The target is a DUF1858 domain-containing protein from Candidatus Beckwithbacteria, and the sequence used here may be just one domain of it. The site is a largely helical surface with exposed aromatic side chains in the middle and a mix of aliphatic, polar and acidic residues around them.

Target sequence: MAKAKTAIKIGRKMNLAELVTVYPELVNVLMEDYGLHCVSCFAAGFDTLEEGAKIHGYDDKDIEKMVKRLNSLVK

The starting design is a helical minibinder of 92 residues: GPAANYAEYRALLREYGIPVDPKIARAILARPERILREMSPAERREKAREVRDREIAFNRKNDPKNFERLREMINREYRILLRMIAEIDAEQ

Backbone model:
């Protein structure tokens, strides 16, 4: 799929369900690289990226790195 | 109650082969309960339907091979949400 238009910027406050709806290609990255298995369950509709990451033990510094990497993957 | 909802959710995860740490499973259920309490009764049900429908549509599009199994799981998660909502409504 071509990404001809400006990519939507990923932020740590972004809802997880919305994040993976906009970028389905990030599901495997979030689950396999970061262990965020909640992206594929009902909890994704209630959590932001940062909330899901915190549940899995990531601190603020980790979350900042994660967001930066995710944005680079969708540019 | 919260204990019964948690027990049912854990049983659901086991049935579908989803390996989730018990502490994480508790946190997963606690978040919806907190958020739903901040809503009106009508908003609670609307949110639950929105979550269910979005997950169904997402998995139908992105994992069609497993969709029927995932749809069953999503519907059972939805029923847990509805019970949680009924409990919150009864407190207020």
């Amino acid at each position: 799929m071509a990404k001809a238009k400006t990519a939507i910027k990923i932020g740590r406050k972004m809802n997880l369900a919305e994040l993976v709806t906009v970028y389905p290609e990030l599901v495997n990255v979030l689950m396999e690289d970061y262990g965020l298995h909640c992206v594929s369950c009902f909890a994704a509709g209630f959590d932001t990226l940062e909330e899901g990451a915190k549940i899995h033990g990531y601190d603020d510094k980790d979350i900042e790195k994660m967001v930066k990497r995710l944005n680079s993957l969708v540019k | 109650g919260p204990a019964a909802n948690y027990a049912e959710y854990r049983a659901l995860l086991r049935e579908y082969g989803i390996p989730v740490d018990p502490k994480i499973a508790r946190a997963i259920l606690a978040r919806p309960e907190r958020i739903l309490r901040e809503m009106s009764p009508a908003e609670r049900r609307e949110k639950a339907r929105e979550v269910r429908d979005r997950e169904i549509a997402f998995n139908r599009k992105n994992d069609p091979k497993n969709f029927e199994r995932l749809r069953e799981m999503i519907n059972r998660e939805y029923r847990i949400l509805l019970r949680m909502i009924a409990e919150i409504d009864a407190e207020q």

At the outset, the binder's helices 1 to 4 all touch the target's Phe42, and several residues also meet its Phe46. Helix 2 extends toward the target's Asp47, Glu51, Ile55 and His56, while helix 3 reaches its Val20, Thr21 and Val27. All structures here are computed, and every statement about binding comes from scoring those models, not from measurement. Each mutant is compared with the template, meaning the best design up to that point, and edits are always to the binder.

The first mutant carries I80M in helix 4, where Ile80 has no consistent contact with the target. Predicted affinity is higher, so this becomes the template. Met80 lies against the target's Phe42, although the binder's Ile28 loses the target's Ala43. Methionine is longer and more flexible than isoleucine, which probably lets it reach the ring from a position at the edge of the interface.

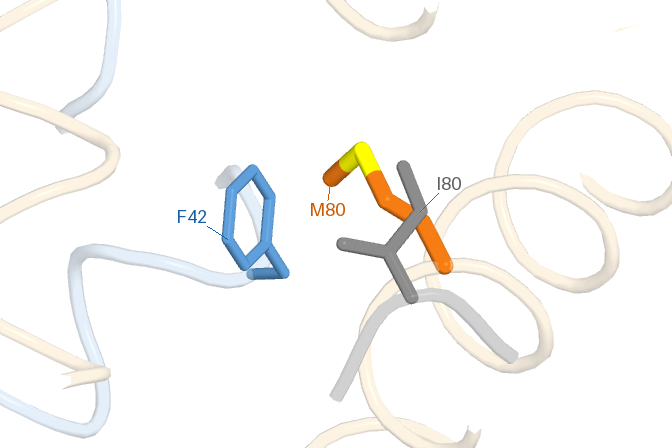
I80M beside the target's Phe42, with the old side chain in gray, the new one in orange and the target in blue. In every panel, a dashed line is a polar contact in that particular model; the text counts only contacts that most of the models share.

I24P changes a helix 2 residue that rests on the target's Ile55 and His56. The mutant is inferior by the score, and the template stays. No reliable binding pose emerges, so there are no new contacts to inspect. Proline offers less hydrophobic reach and restricts the backbone, either of which might matter in this particular background.

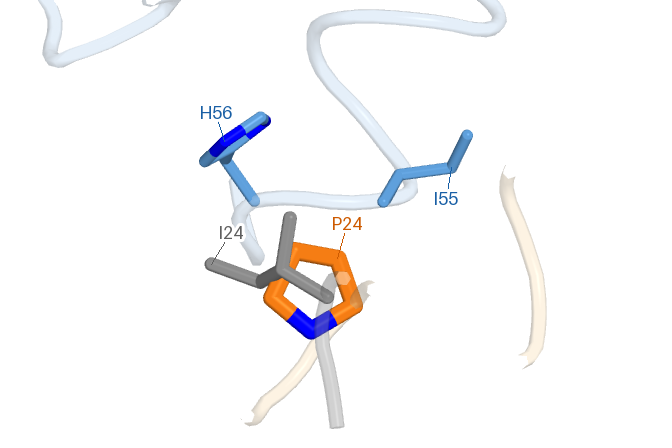
I24P with the target's Ile55 and His56.

Farther along helix 2, P32K replaces a proline that sits on the target's Phe46. The result is a large predicted loss, and the edit is dropped. Again the model cannot place the binder with confidence. A plausible explanation is that lysine brings a charge into a hydrophobic part of the interface, where it would have to shed water without finding a partner.

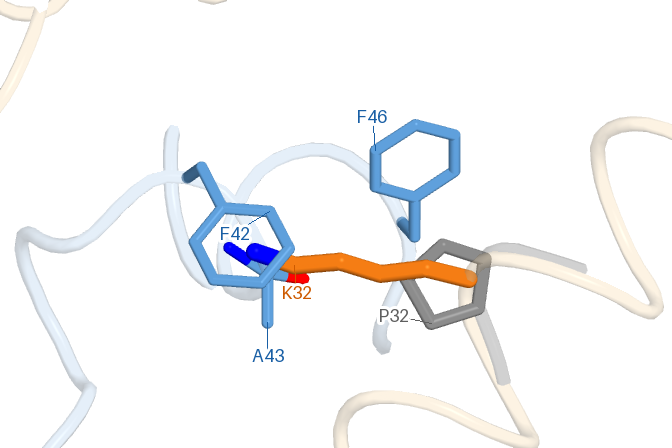
P32K, overlaid on the template's pose, with the target's Phe42, Ala43 and Phe46.

The next mutant combines F58N and N62Y in helix 3 with M80F in helix 4. In the template, Phe58 covers the target's Val20, Thr21, Val27 and Ser40, Asn62 only grazes the target's Pro24, and Met80 touches its Phe42. Together the edits are expected to reduce affinity, and none is kept.

Asn58 contacts and hydrogen-bonds to the target's Thr21, Tyr62 picks up its Val27, and Phe80 stays on its Phe42. The binder's Glu77 also gains a hydrogen bond to the backbone of that phenylalanine. New hydrogen bonds may be poor compensation for the broad nonpolar coverage of Phe58, but no single edit can be blamed.

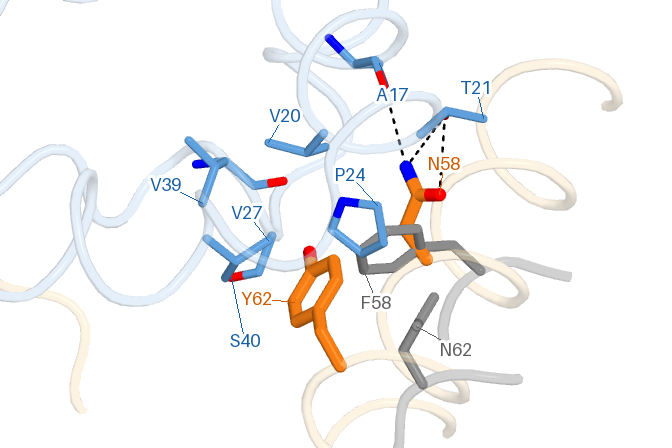
F58N and N62Y, with target residues including Val20, Thr21, Pro24, Val27 and Ser40.

L81V shortens a helix 4 side chain that touches both Phe42 and Phe46 of the target. Predicted affinity is lower, so Leu81 stays. Val81 reaches Phe42 but not Phe46. The binder's Tyr9 and Met80 also come off Phe42, and its Lys47 loses a hydrogen bond to the backbone of the target's Gly45, while its Glu77 gains one to the backbone of Phe42. Leucine seems to have the reach to bridge the rings, and shortening it appears to unsettle the neighboring contacts.

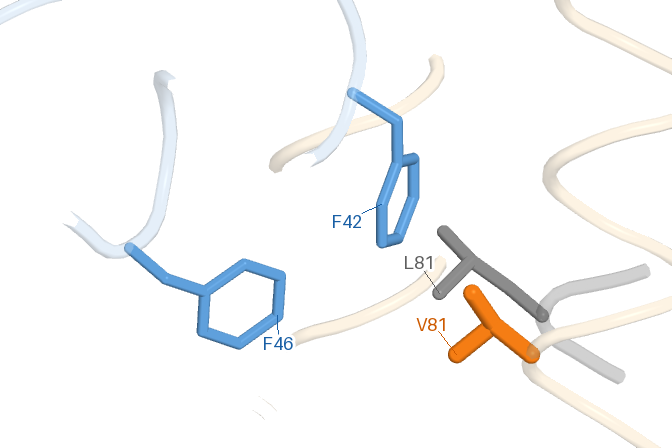
L81V with the target's Phe42 and Phe46.

P32I is another substitution for the helix 2 proline that lies on the target's Phe46. This mutant is far superior by the score and takes over as the template. Ile32 contacts the target's Phe42 and Ala43 as well as Phe46. The binder's Ile18, Arg31 and Val51 gain contacts with the target's His37, Ile55 and Gly45, respectively. Meanwhile, the binder's Ile24 and Ala27 leave the target's Ile55, and its Phe58 leaves the target's Ser40.

The likely reason for the gain is that a branched hydrocarbon fills the space beside the rings better than proline does, without the charge of lysine. Restoring a backbone NH may also help the helix.

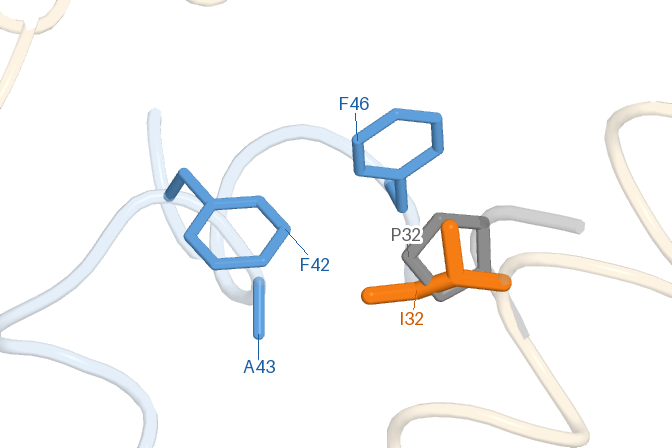
P32I with the target's Phe42, Ala43 and Phe46.

I32P, L36Y and E77M come as a set. Ile32 touches the target's Phe42, Ala43 and Phe46, Leu36 in the same helix touches Phe46, and Glu77 in helix 4 touches Phe42. Predicted affinity is much lower, and the template is unchanged. The mutant has no dependable pose. Undoing the helpful isoleucine is an obvious suspect, though a bulkier, more polar tyrosine at position 36 could contribute too.

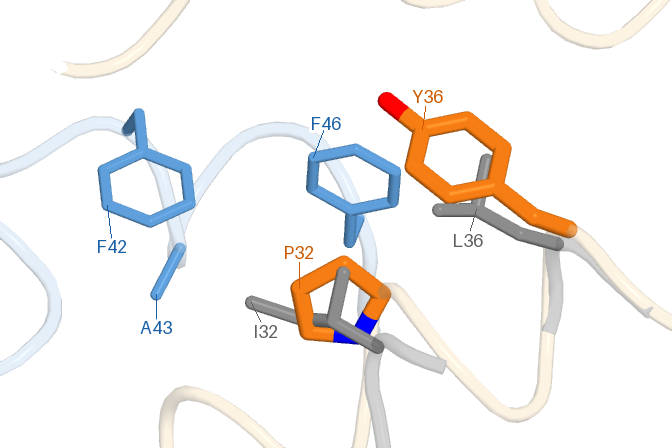
I32P and L36Y, overlaid on the template's pose, with the target's Phe42, Ala43 and Phe46.

E77M is then made alone, removing the charge from the helix 4 residue that leans on the target's Phe42. Predicted affinity is essentially unchanged, and the template keeps Glu77. Met77 still touches Phe42. The binder's Tyr9 trades its contact with that ring for a hydrogen bond to the backbone of the target's Cys41. The binder's Leu13 and Ile18 also meet Cys41, while Ile18 and Pro19 lose the target's His37.

Methionine and glutamate have similar reach, so length may count for more than charge here. The result also suggests that E77M was not the main problem in the preceding mutant.

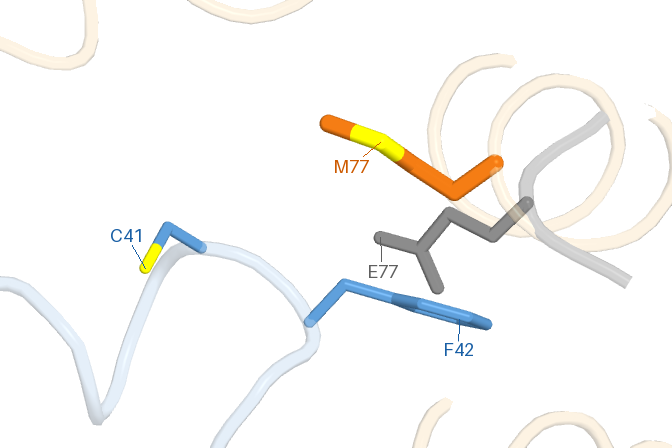
E77M with the target's Cys41 and Phe42.

I24P comes up again, now on the template containing Ile32, where the binder's Ile24 contacts only the target's His56. It is a predicted loss and is not carried forward. This time there is a pose, with the proline still on His56. The binder's Ala27 regains the target's Ile55, but Arg31 loses it, and the binder's Val51 loses the target's Gly45. These shifts suggest a small repositioning, without clearly explaining the result.

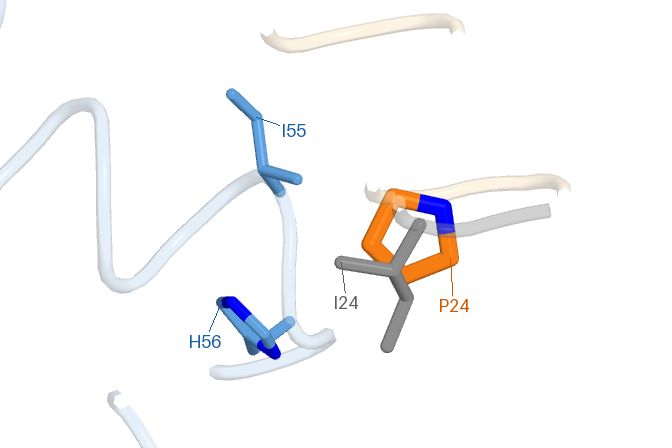
I24P in the Ile32 background, with the target's Ile55 and His56.

Y9L, I32L and N62L put leucine into helices 1, 2 and 3. Tyr9 touches the target's Phe42, Ile32 its Phe42, Ala43 and Phe46, and Asn62 its Pro24. The combination is inferior by the score and is set aside. Leu9 keeps Phe42, Leu32 keeps both rings but misses Ala43, and Leu62 hardly reaches the target's Pro24. The binder's Leu36 loses Phe46, while its Ile35 gains the target's Asp47. Branching pattern may matter at position 32, since leucine and isoleucine are the same size, but the other edits could equally be responsible.

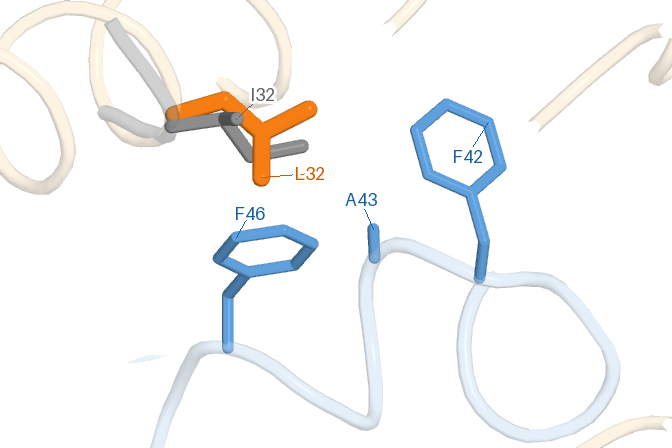
I32L with the target's Phe42, Ala43 and Phe46.

Another mutant groups P19Y, R54E and L81F. Pro19, in the loop before helix 2, rests on the target's His37. Arg54 in helix 3 brushes the target's Asn15, Ala17 and Glu18, and Leu81 bridges its Phe42 and Phe46. These edits are expected to reduce affinity, so the template stands.

Neither Tyr19 nor Glu54 holds a lasting contact, and Phe81 keeps only Phe42. The binder's Tyr9 and Ile32 lose Phe42 and its Ile18 loses His37. In exchange, its Ile24 and Ala27 meet the target's Ile55 and its Arg52 meets Phe42. Like valine, phenylalanine at position 81 misses Phe46, hinting that fit matters more than bulk. Placing Glu54 near the target's Glu18 could also be unfavorable, and the effects cannot be separated.

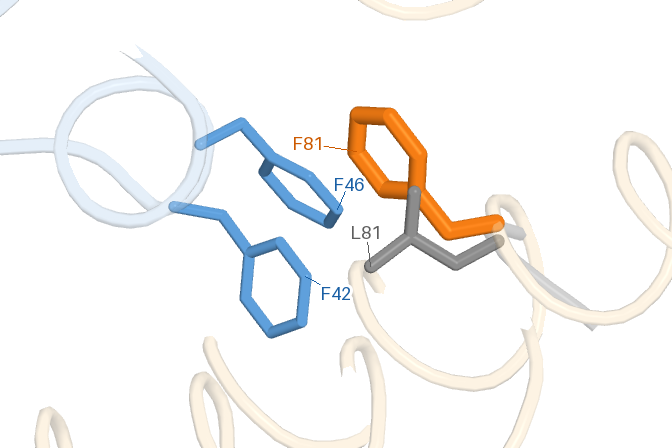
L81F with the target's Phe42 and Phe46.

D21A removes a negative charge from the loop before helix 2, where Asp21 makes no regular contact with the target. The score calls it about even, and the template is retained. Ala21 makes no regular contact either, which fits the lack of effect.

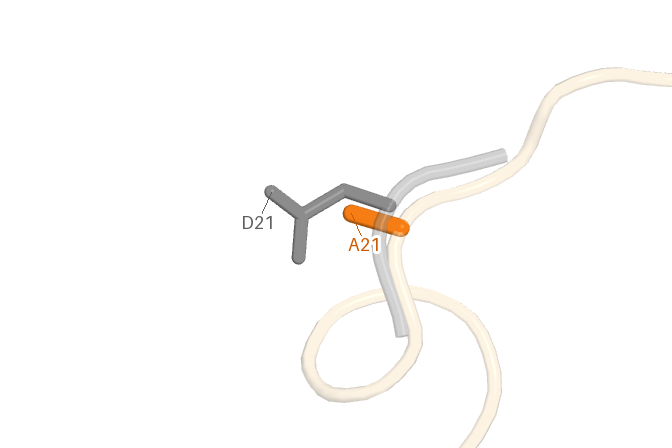
D21A, with no target residue near enough to draw.

A42R adds a positive charge to helix 3, at the binder's Ala42, which lies clear of the target. There is no appreciable predicted gain or loss, and the edit is not adopted. Arg42 also stays out of the interface, presumably facing solvent.

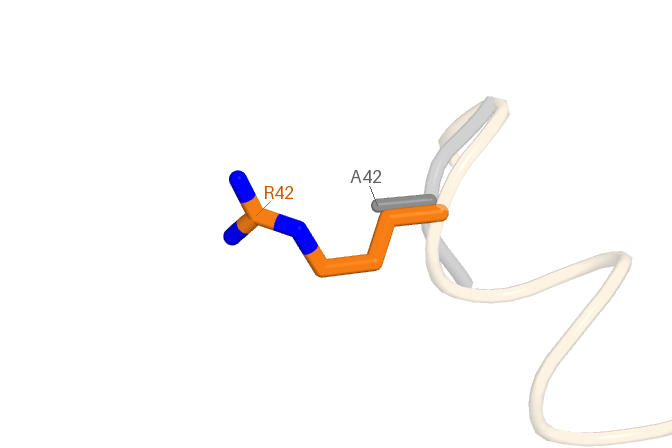
A42R, with no target residue within drawing range.

D21A, I24P and A42R are now made together. Of the original residues, only Ile24 has a steady partner, the target's His56. The combination is expected to enhance affinity, and all three edits enter the template.

The binder's Pro24 keeps His56, while Ala21 and Arg42 remain out of contact. The binder's Tyr9 and Glu77 gain the target's Cys41, and Ala27 replaces Arg31 against the target's Ile55. Individually these edits were neutral or unfavorable, and the contacts do not really explain their joint effect. A change in loop geometry or overall charge is possible, but the credit belongs to the set.

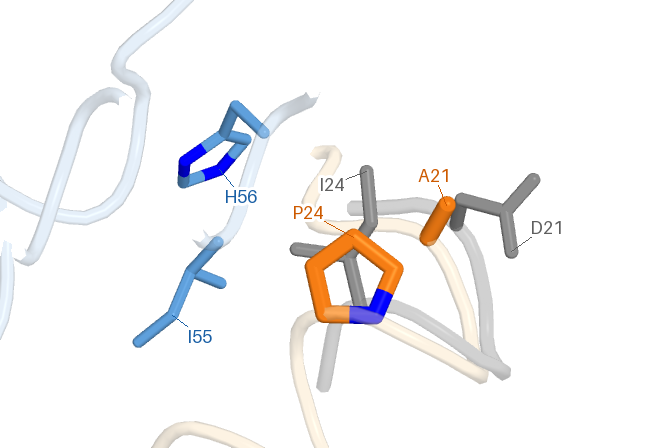
I24P and D21A with the target's Ile55 and His56.

P19N, K47Y and E77D alter the loop, helix 3 and helix 4. Pro19 touches the target's His37. Lys47 lies along the target's Phe46 and hydrogen-bonds to its Gly45 backbone. Glu77 contacts the target's Cys41 and Phe42, with a hydrogen bond to the Phe42 backbone. The mutant is far inferior by the score and is discarded. With no trustworthy pose, the cause is open: asparagine may loosen the loop, tyrosine may miss lysine's hydrogen bond, and aspartate may be too short to do glutamate's job.

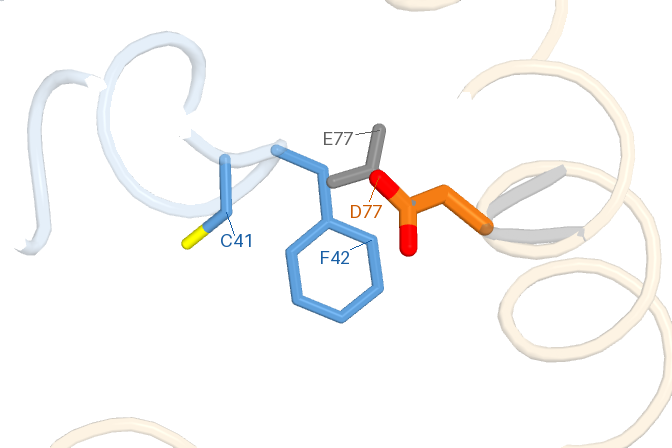
E77D, overlaid on the template's pose, with the target's Cys41 and Phe42.

E55I makes a helix 3 position hydrophobic, replacing a glutamate that lies against the target's Phe42. It brings a large predicted loss, so Glu55 stays. The new isoleucine touches the target's Cys41 instead of Phe42. The binder's Tyr9 loses Cys41, and its Ile18 loses the target's His37 and Ser40. New contacts appear, from the binder's Pro24 to the target's Ile55 and from its Phe58 and Asn59 to Ser40, the latter a hydrogen bond to the backbone, but they do not compensate.

Glutamate's slender chain probably fits beside the ring in a way that branched isoleucine cannot. Its polar tip may matter too, since it hydrogen-bonded to the Phe42 backbone in the starting design.

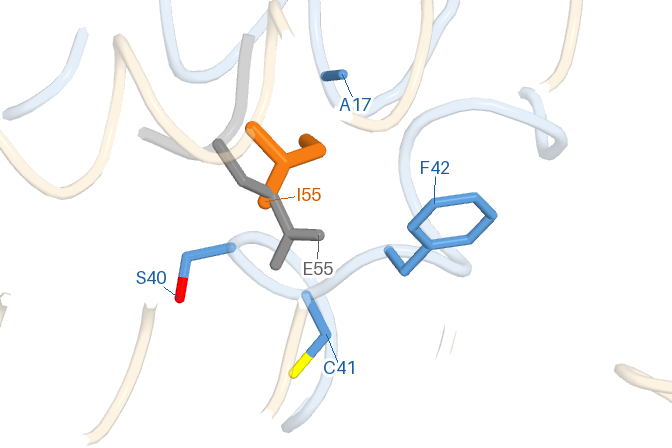
E55I with the target's Ala17, Ser40, Cys41 and Phe42.

E77A trims the helix 4 glutamate that touches the target's Cys41 and Phe42 and hydrogen-bonds to the Phe42 backbone. Predicted affinity falls sharply, and the template holds. Ala77 still touches Phe42 but has neither the Cys41 contact nor the hydrogen bond. The binder's Tyr9 also loses Cys41, and its Ile18 loses the target's Ser40. Since methionine was tolerated on an earlier template, lost length and packing are a likelier explanation than lost charge alone.

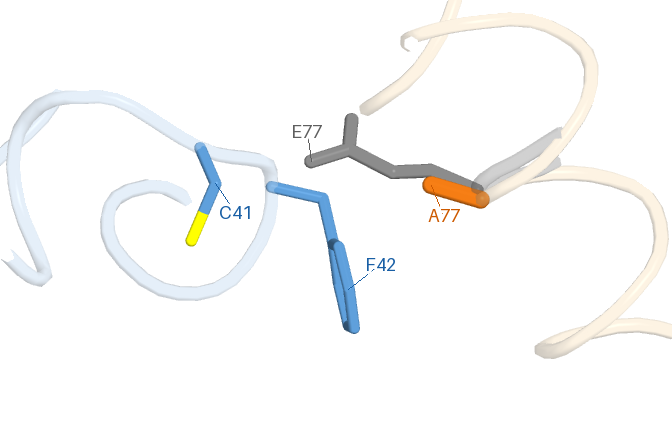
E77A with the target's Cys41 and Phe42.

The best design overall therefore carries D21A, I24P, P32I, A42R and I80M. It is far superior to the starting design by the score, and its interface is modelled with confidence.

Final sequence: GPAANYAEYRALLREYGIPVAPKPARAILARIERILREMSPRERREKAREVRDREIAFNRKNDPKNFERLREMINREYRMLLRMIAEIDAEQ

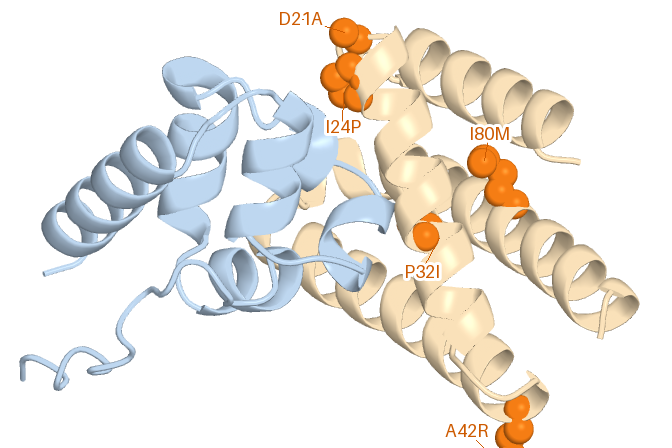
The whole final complex, with the target in pale blue, the binder in pale orange and the side chains that differ from the start as orange spheres.

What the predictions favor against this target is a close-fitting enclosure of its Phe42 and Phe46. On the binder, that means isoleucine at position 32 and leucine at 81 to span both rings, methionine at 80 to reach Phe42, and long, unbranched side chains like glutamate at 55 and 77. The binder's Tyr9, Leu29, Ile35, Leu36 and Val51 complete the enclosure, though they were not tested individually.

Around that center, the best model has the binder's Lys47 bonded to the target's Gly45 backbone and its Arg31 in a salt bridge with the target's Asp47. The binder's Phe58 covers the target's Val20, Thr21, Pro24 and Val27, and its loop residues 18 to 20 lie on the target's His37. The predictions argue against lysine or proline at binder position 32, shortening 77 or 81, and isoleucine at 55. They favor proline at binder position 24 only in the company of Ala21 and Arg42.